Interviewer: The target is a DNA-binding protein from Flavobacteriaceae: MNSIKNLERLQLLHFLIKMEQTGSPMELADKLRVGERTAYLLLEQLKDYKAKIAYDRSRKTYFYKNDFELEVSISVAVSNGGQITHLFDGSYFVKG

The starting nanobody, numbered sequentially, is: EVQLVESGGGLVQAGGSLRLSCVASGIISNINSMAWYRQPPGNERDWVATILFDLTVYADSVKGRFTVSRDNAKNTLYLQMNSLEPEDTATYYCWDFRREIWGQGTLVTVSS

Computed backbone of the complex, before any changes:
């Protein structure tokens, strides 16, 4: 189950991979403010979304092997008497 | 229409500090997903720091010296730059991930 905090971490992970600035697995976990196991689970989640990710040992970074973009949208809407009001709608991405 | 305007750049001696601001104007909304980049003279734009909600990350070259922060009430992103070095000389840009816009930049020159 993806909490809002996990979606924020996925967005940050995606950004760091695109910029090739993740660091080692331990450094990445520290940047995401999680344990290493959780960092690996987040990487696996991106792979489940069809990201092709490799690790470069000399540069100490993960990177994408394909053109991969992640879009996360969170919106809040209310219905009062059949009238729908959108309170929040947004999406956040790292663009190339 | 949202526009980003950076300010706070200038000439500073090595070892000094500057605080850059990036004000988002236009339709009021959050600036939860923002970044700072810099372009040294004659070089490409390099990533400096990113803030996504309450998470912050920095390029290795600035970690421990620069701090990004945000004041959503003022729609302003800040970059506090301490222990400046001549290699930090660049035009600094803010970037809004959500709206995919750049600011016009503010020049920082660090003299030895």

Designer: All structures and outcomes here are computational predictions, not assay results.

Interviewer: What do L55F and V57Y do in CDR2?

Designer: Leu55 contacts the target's Glu8, Arg9, Leu12 and Arg33, and Val57 its Leu12, Leu16 and Lys31. Predicted affinity falls, so the starting design remains our template. No reliable pose emerges; two neighboring rings may be too bulky.

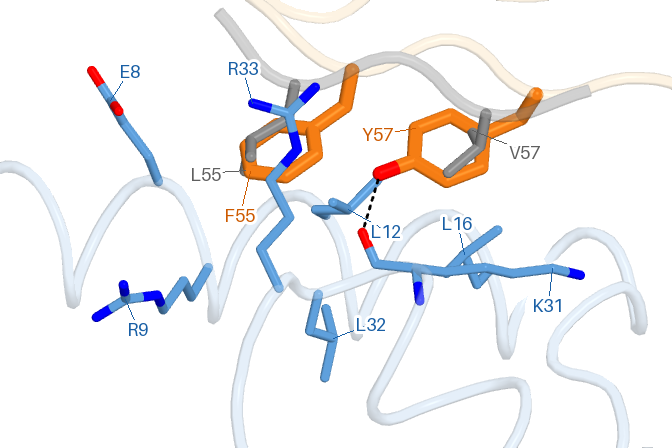
L55F and V57Y near target Leu12 and Lys31, with old side chains gray, new ones orange and target residues blue. Dashes in these pictures mark polar contacts in a single prediction; only those that persist from model to model count as bonds in the text.

Interviewer: And F53M?

Designer: Phe53, also in CDR2, rests against target Glu8 and Tyr92. The variant underperforms in silico, with no dependable pose to explain why.

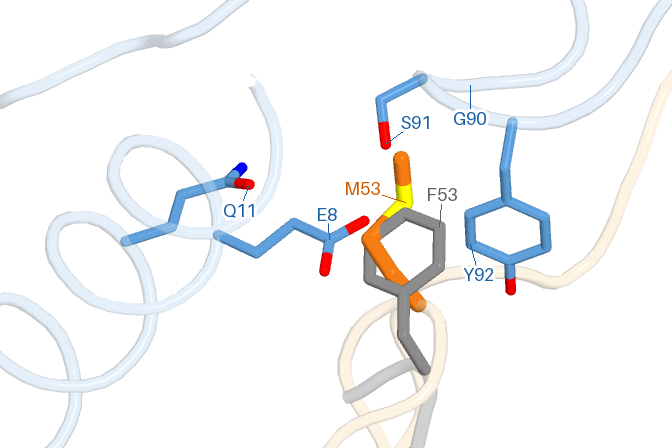
F53M near target Glu8 and Tyr92.

Interviewer: What about F53T with S33N in CDR1?

Designer: Ser33 only grazes target Tyr92, which Phe53 also contacts. The pair is predicted to impair binding. Its placement is uncertain, and neither mutation can be singled out.

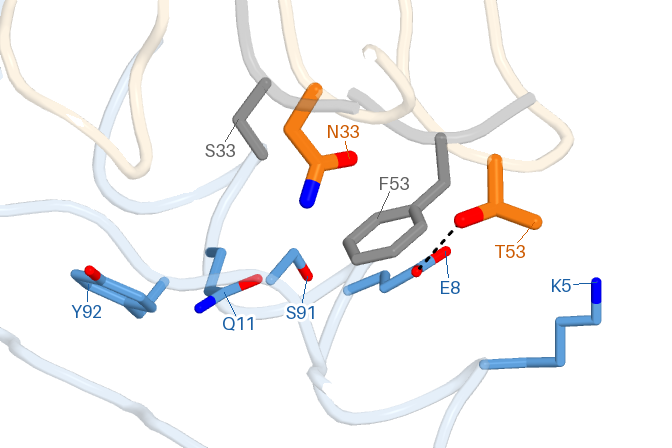
F53T and S33N near target Glu8 and Tyr92.

Interviewer: How do D54L, L55V and F97P fare?

Designer: Asp54 forms a salt bridge with target Lys5 and a backbone hydrogen bond with Arg33. Leu55 lies against Leu12 and its neighbors, and CDR3's Phe97 against target Phe15 and Val94. This variant is inferior by the score and lacks a trustworthy pose. Lost charge, reduced packing or proline's rigidity could each contribute.

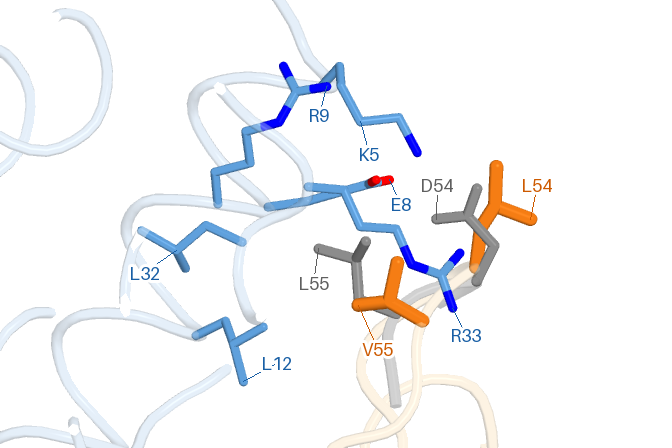
L55V and D54L, overlaid on the earlier pose, near target Lys5 and Leu12.

Interviewer: Suppose we combine L55F, T56S and F97L?

Designer: Leu55 and Phe97 start as before, while Thr56 brushes target Arg33. Predicted affinity rises sharply, making this the template. Phe55 contacts the target's Lys5, Arg9, Leu12, Leu32 and Arg33, and Asp54 gains a salt bridge to Arg33. Ser56 still brushes Arg33, and Leu97 keeps Phe15. The ring plausibly suits the leucines and long basic side chains, though its contribution isn't isolated, and it underperforms alongside V57Y.

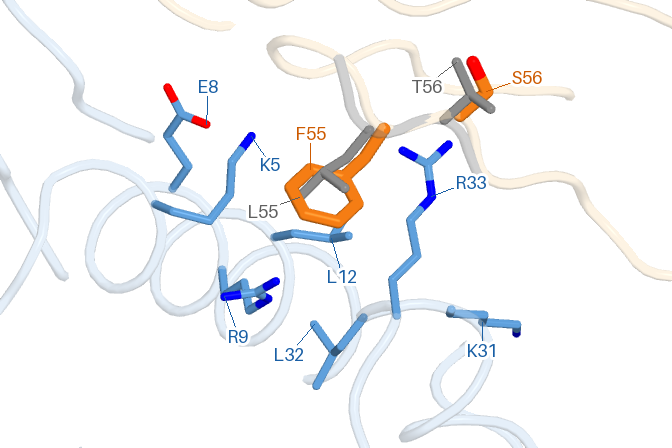
L55F and T56S near target Arg9, Leu12, Leu32 and Arg33.

Interviewer: What happens with D54N and L97F?

Designer: Asp54 pairs with target Lys5 and Arg33, and Leu97 touches Phe15. The variant is less likely to bind, by the model. Phe97 still meets Phe15, but neutral Asn54 keeps only the backbone hydrogen bond to Arg33. The missing salt bridges may explain the drop.

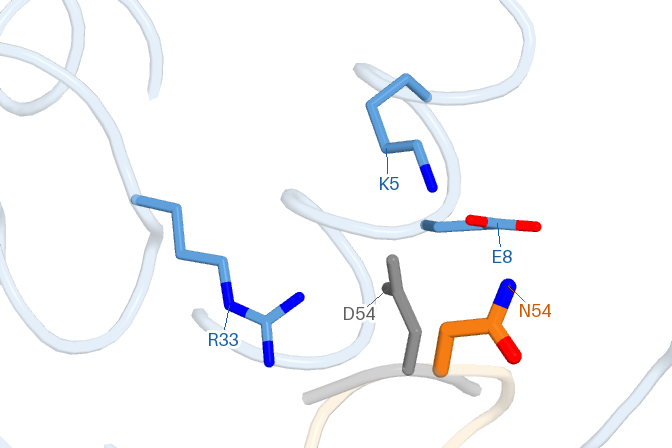
D54N near target Lys5, Glu8 and Arg33.

Interviewer: And L52H alone?

Designer: Leu52 in CDR2 sits against target Gln11 and Leu12. The mutation is predicted to improve binding and joins the template. His52 keeps those contacts, adds Glu8 and Phe15, and hydrogen-bonds to Glu8's backbone. A polar ring can both pack and bond, which probably helps. The pose also shifts: binder Glu100 pairs with target Lys18, and binder Ser33 meets Phe15 as Trp47 and Thr50 leave it.

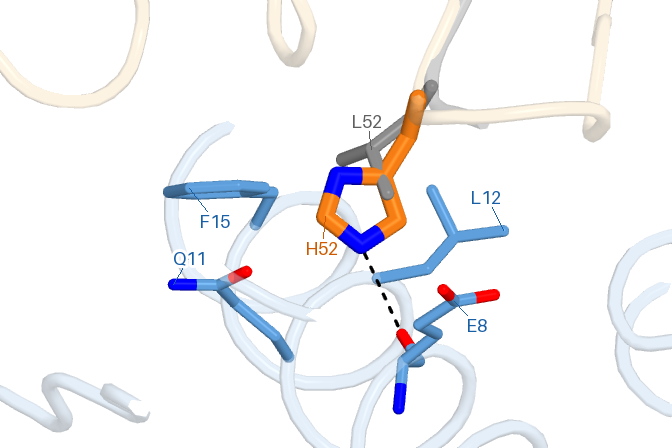
L52H near target Glu8, Gln11, Leu12 and Phe15.

Interviewer: What comes of T50I with F55V?

Designer: Thr50 in CDR2 skims target Leu12 and Met19, while Phe55 spans the patch around Leu32. This underperforms in silico. Ile50 packs against Met19, but Val55 retains only Leu12 and Arg33, and Asp54 trades its Arg33 salt bridge for Arg9. Valine is probably too small.

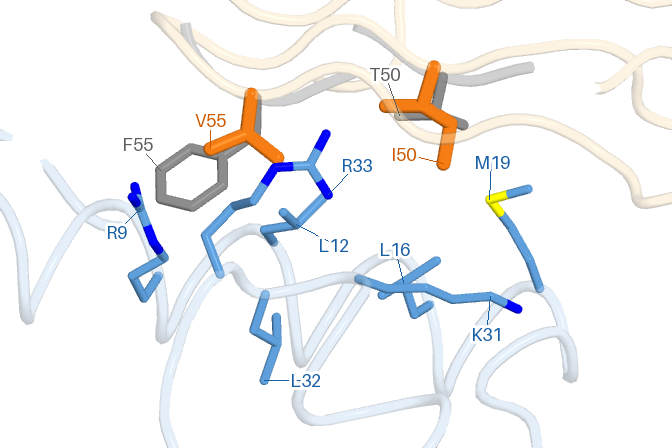
F55V and T50I near target Leu12, Met19 and Arg33.

Interviewer: How about D54T and F55R?

Designer: Asp54 and Phe55 both engage target Lys5 and Arg33. Predicted affinity falls steeply, and no pose is convincing. Removing an acid and adding a base beside positive residues may cause repulsion.

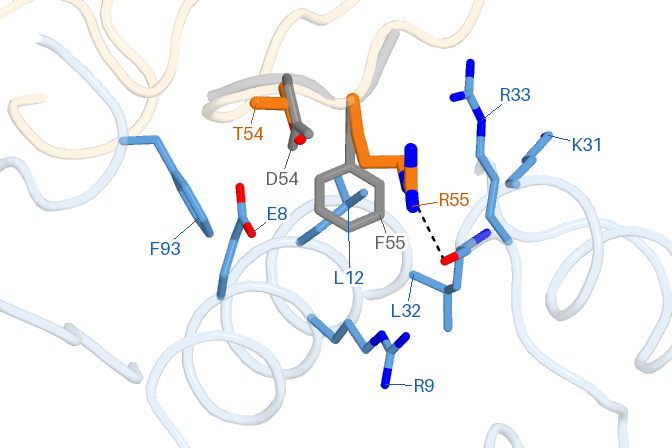
F55R and D54T near target Arg9 and Arg33.

Interviewer: And S33I with F55Y?

Designer: Ser33 touches target Phe15, and Phe55 the Leu32 patch. The variant is far inferior by the score. Without a credible pose, crowding by isoleucine and burial of tyrosine's hydroxyl are only guesses.

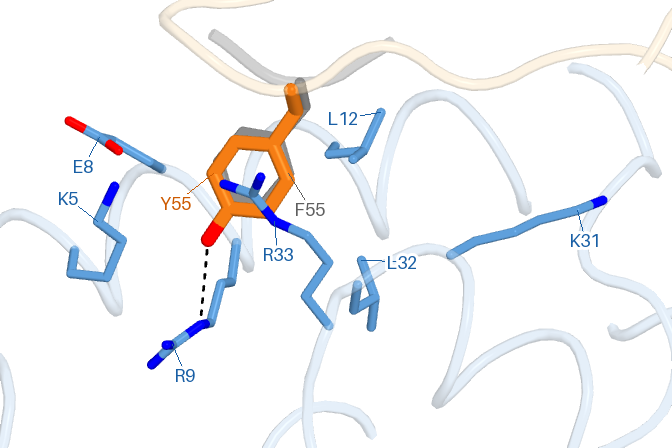
F55Y near target Leu12, Leu32 and Arg33.

Interviewer: What do F53G and D54E do?

Designer: Phe53 contacts target Glu8 and Tyr92, and Asp54 bridges Lys5 and Arg33. Predicted affinity is essentially unchanged, so the template stays. Gly53 hardly reaches Glu8, and Glu54 keeps just the Lys5 bridge. The ring at 53 seems dispensable in this setting.

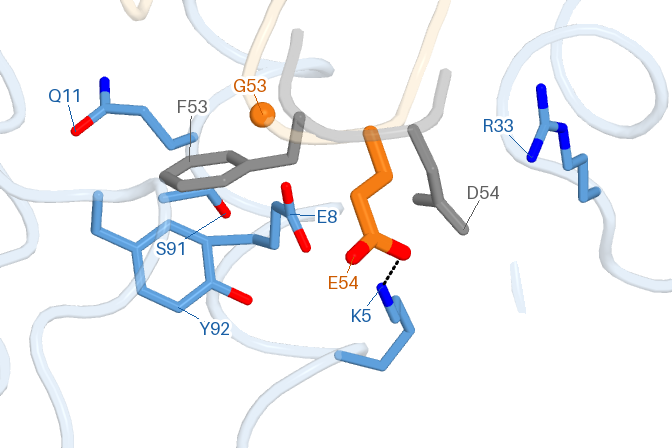
D54E and F53G near target Lys5, Glu8 and Tyr92.

Interviewer: And S33G, D54S and F55Q together?

Designer: The old residues contact target Phe15, Lys5 and Leu32, respectively, among others. The variant is much less likely to bind, by the model, and has no reliable pose. Losing both acid and ring is a plausible cause.

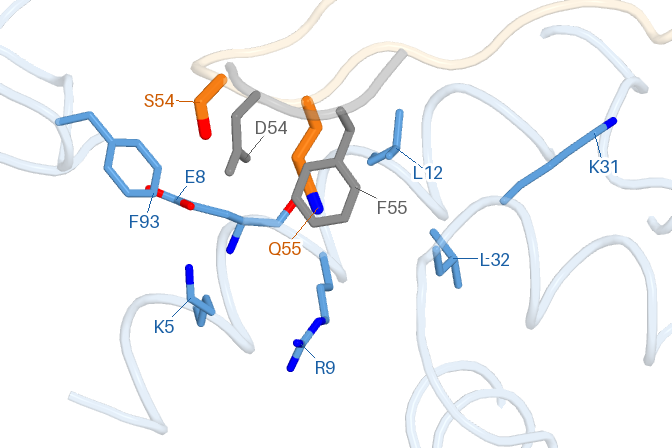
F55Q and D54S near target Lys5, Arg9 and Leu12.

Interviewer: What about T50L with F53N?

Designer: Thr50 only skims target Leu12 and Met19, and Phe53 leans on Glu8 and Tyr92. The pair outperforms in silico and becomes the template. Leu50 packs against Leu12 and Met19, and Asn53 hydrogen-bonds to Glu8, although His52's packing on Glu8 and Asp54's salt bridge to Arg33 disappear. Each new side chain matches its partners' polarity, so either may help.

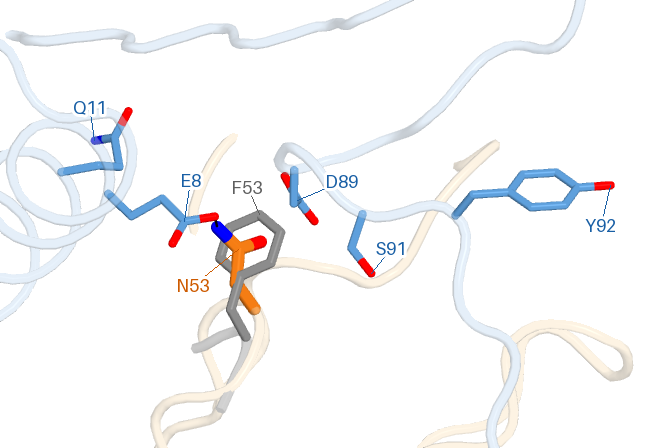
F53N near target Glu8 and Gln11.

Interviewer: What of I28N, S29A and I31L in CDR1?

Designer: None of the original residues touches the target consistently. The variant is comparable by the score and isn't kept. The replacements make no lasting contact either.

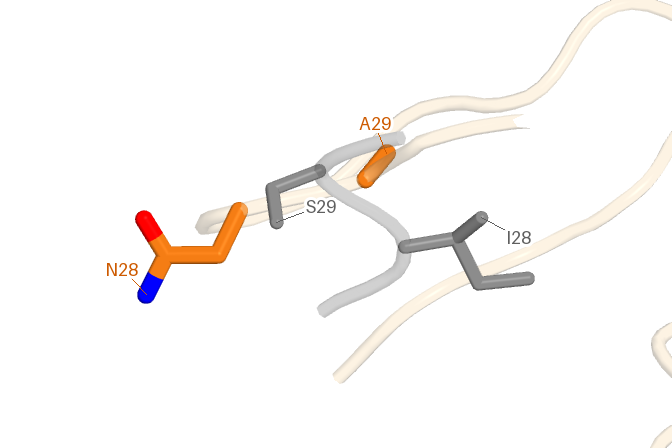
I28N and S29A, with the old binder overlaid on the new pose and no target residue nearby.

Interviewer: And I31L by itself?

Designer: Ile31 has no regular partner on the target. Predicted affinity holds level, and the template stays. Leu31 likewise makes no sustained contact, presumably explaining the indifference.

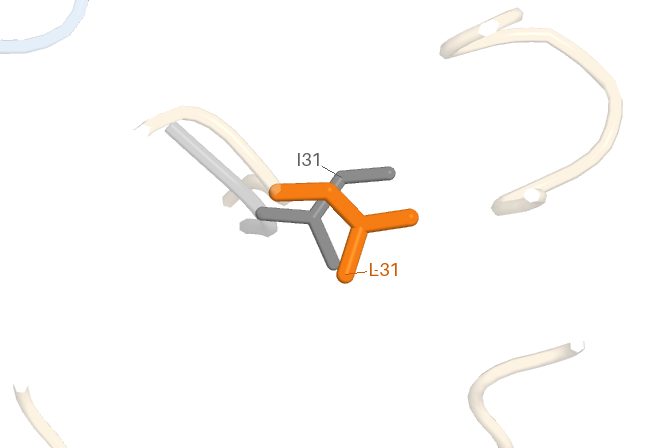
I31L, with no target residue close enough to draw.

Interviewer: How do N32S, L50I and F55W fare?

Designer: Asn32 in CDR1 grazes target Asp89, Leu50 contacts Leu12 and Met19, and Phe55 covers the Leu32 patch. Together the mutations are predicted to impair binding. Ser32 brushes Gly90, and Ile50 trades both partners for Phe15. Trp55 keeps the ring's contacts, adds Glu8 and hydrogen-bonds to Leu32's backbone. Lost packing at 50 may outweigh that, but the cause isn't isolated.

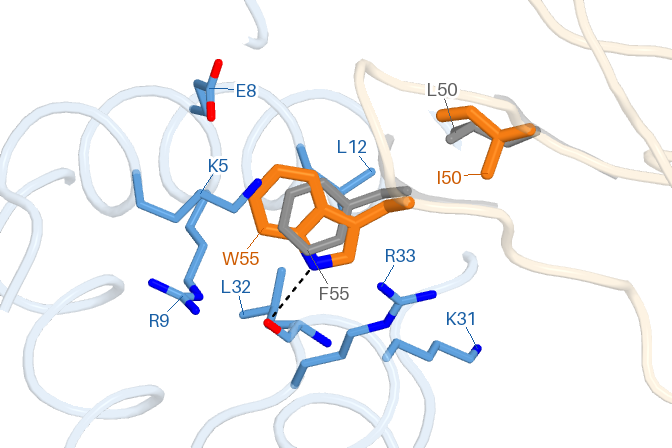
F55W and L50I near target Glu8, Leu12 and Leu32.

Interviewer: Which design comes out best?

Designer: The one carrying T50L, L52H, F53N, L55F, T56S and F97L, with a confident modelled interface and predicted binding far above the start: EVQLVESGGGLVQAGGSLRLSCVASGIISNINSMAWYRQPPGNERDWVALIHNDFSVYADSVKGRFTVSRDNAKNTLYLQMNSLEPEDTATYYCWDLRREIWGQGTLVTVSS

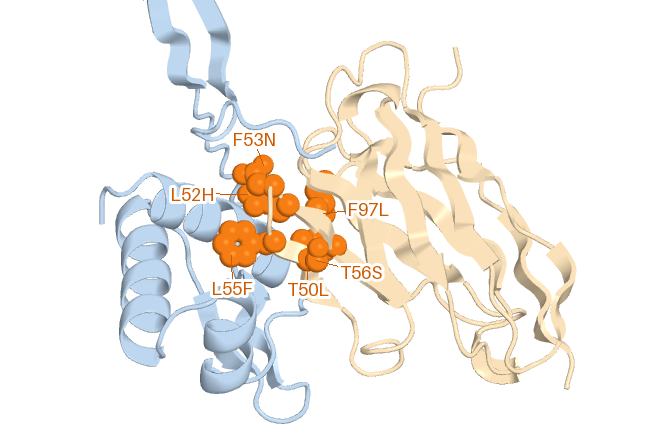
The final complex, with target pale blue, binder pale orange and mutated side chains as orange spheres.

Interviewer: What does this target want from a binder?

Designer: The predictions favor CDR2 lying along the target's helical surface, with nonpolar Leu50 against Leu12 and Met19, and His52 and Asn53 hydrogen-bonding to Glu8. They favor an acid at 54 for Lys5, and phenylalanine at 55 among Arg9, Leu12, Leu32 and Arg33. Around that core, the binder's Ser33, Trp47 and Leu97 cover target Phe15 and Met19, Arg98 bonds to Gln11, and Glu100 pairs with Lys18.

They disfavor neutralizing Asp54 or replacing Phe55 with something smaller, larger or more polar, although those mutations always come with others. The changes at binder positions 28, 29 and 31 offer no predicted gain.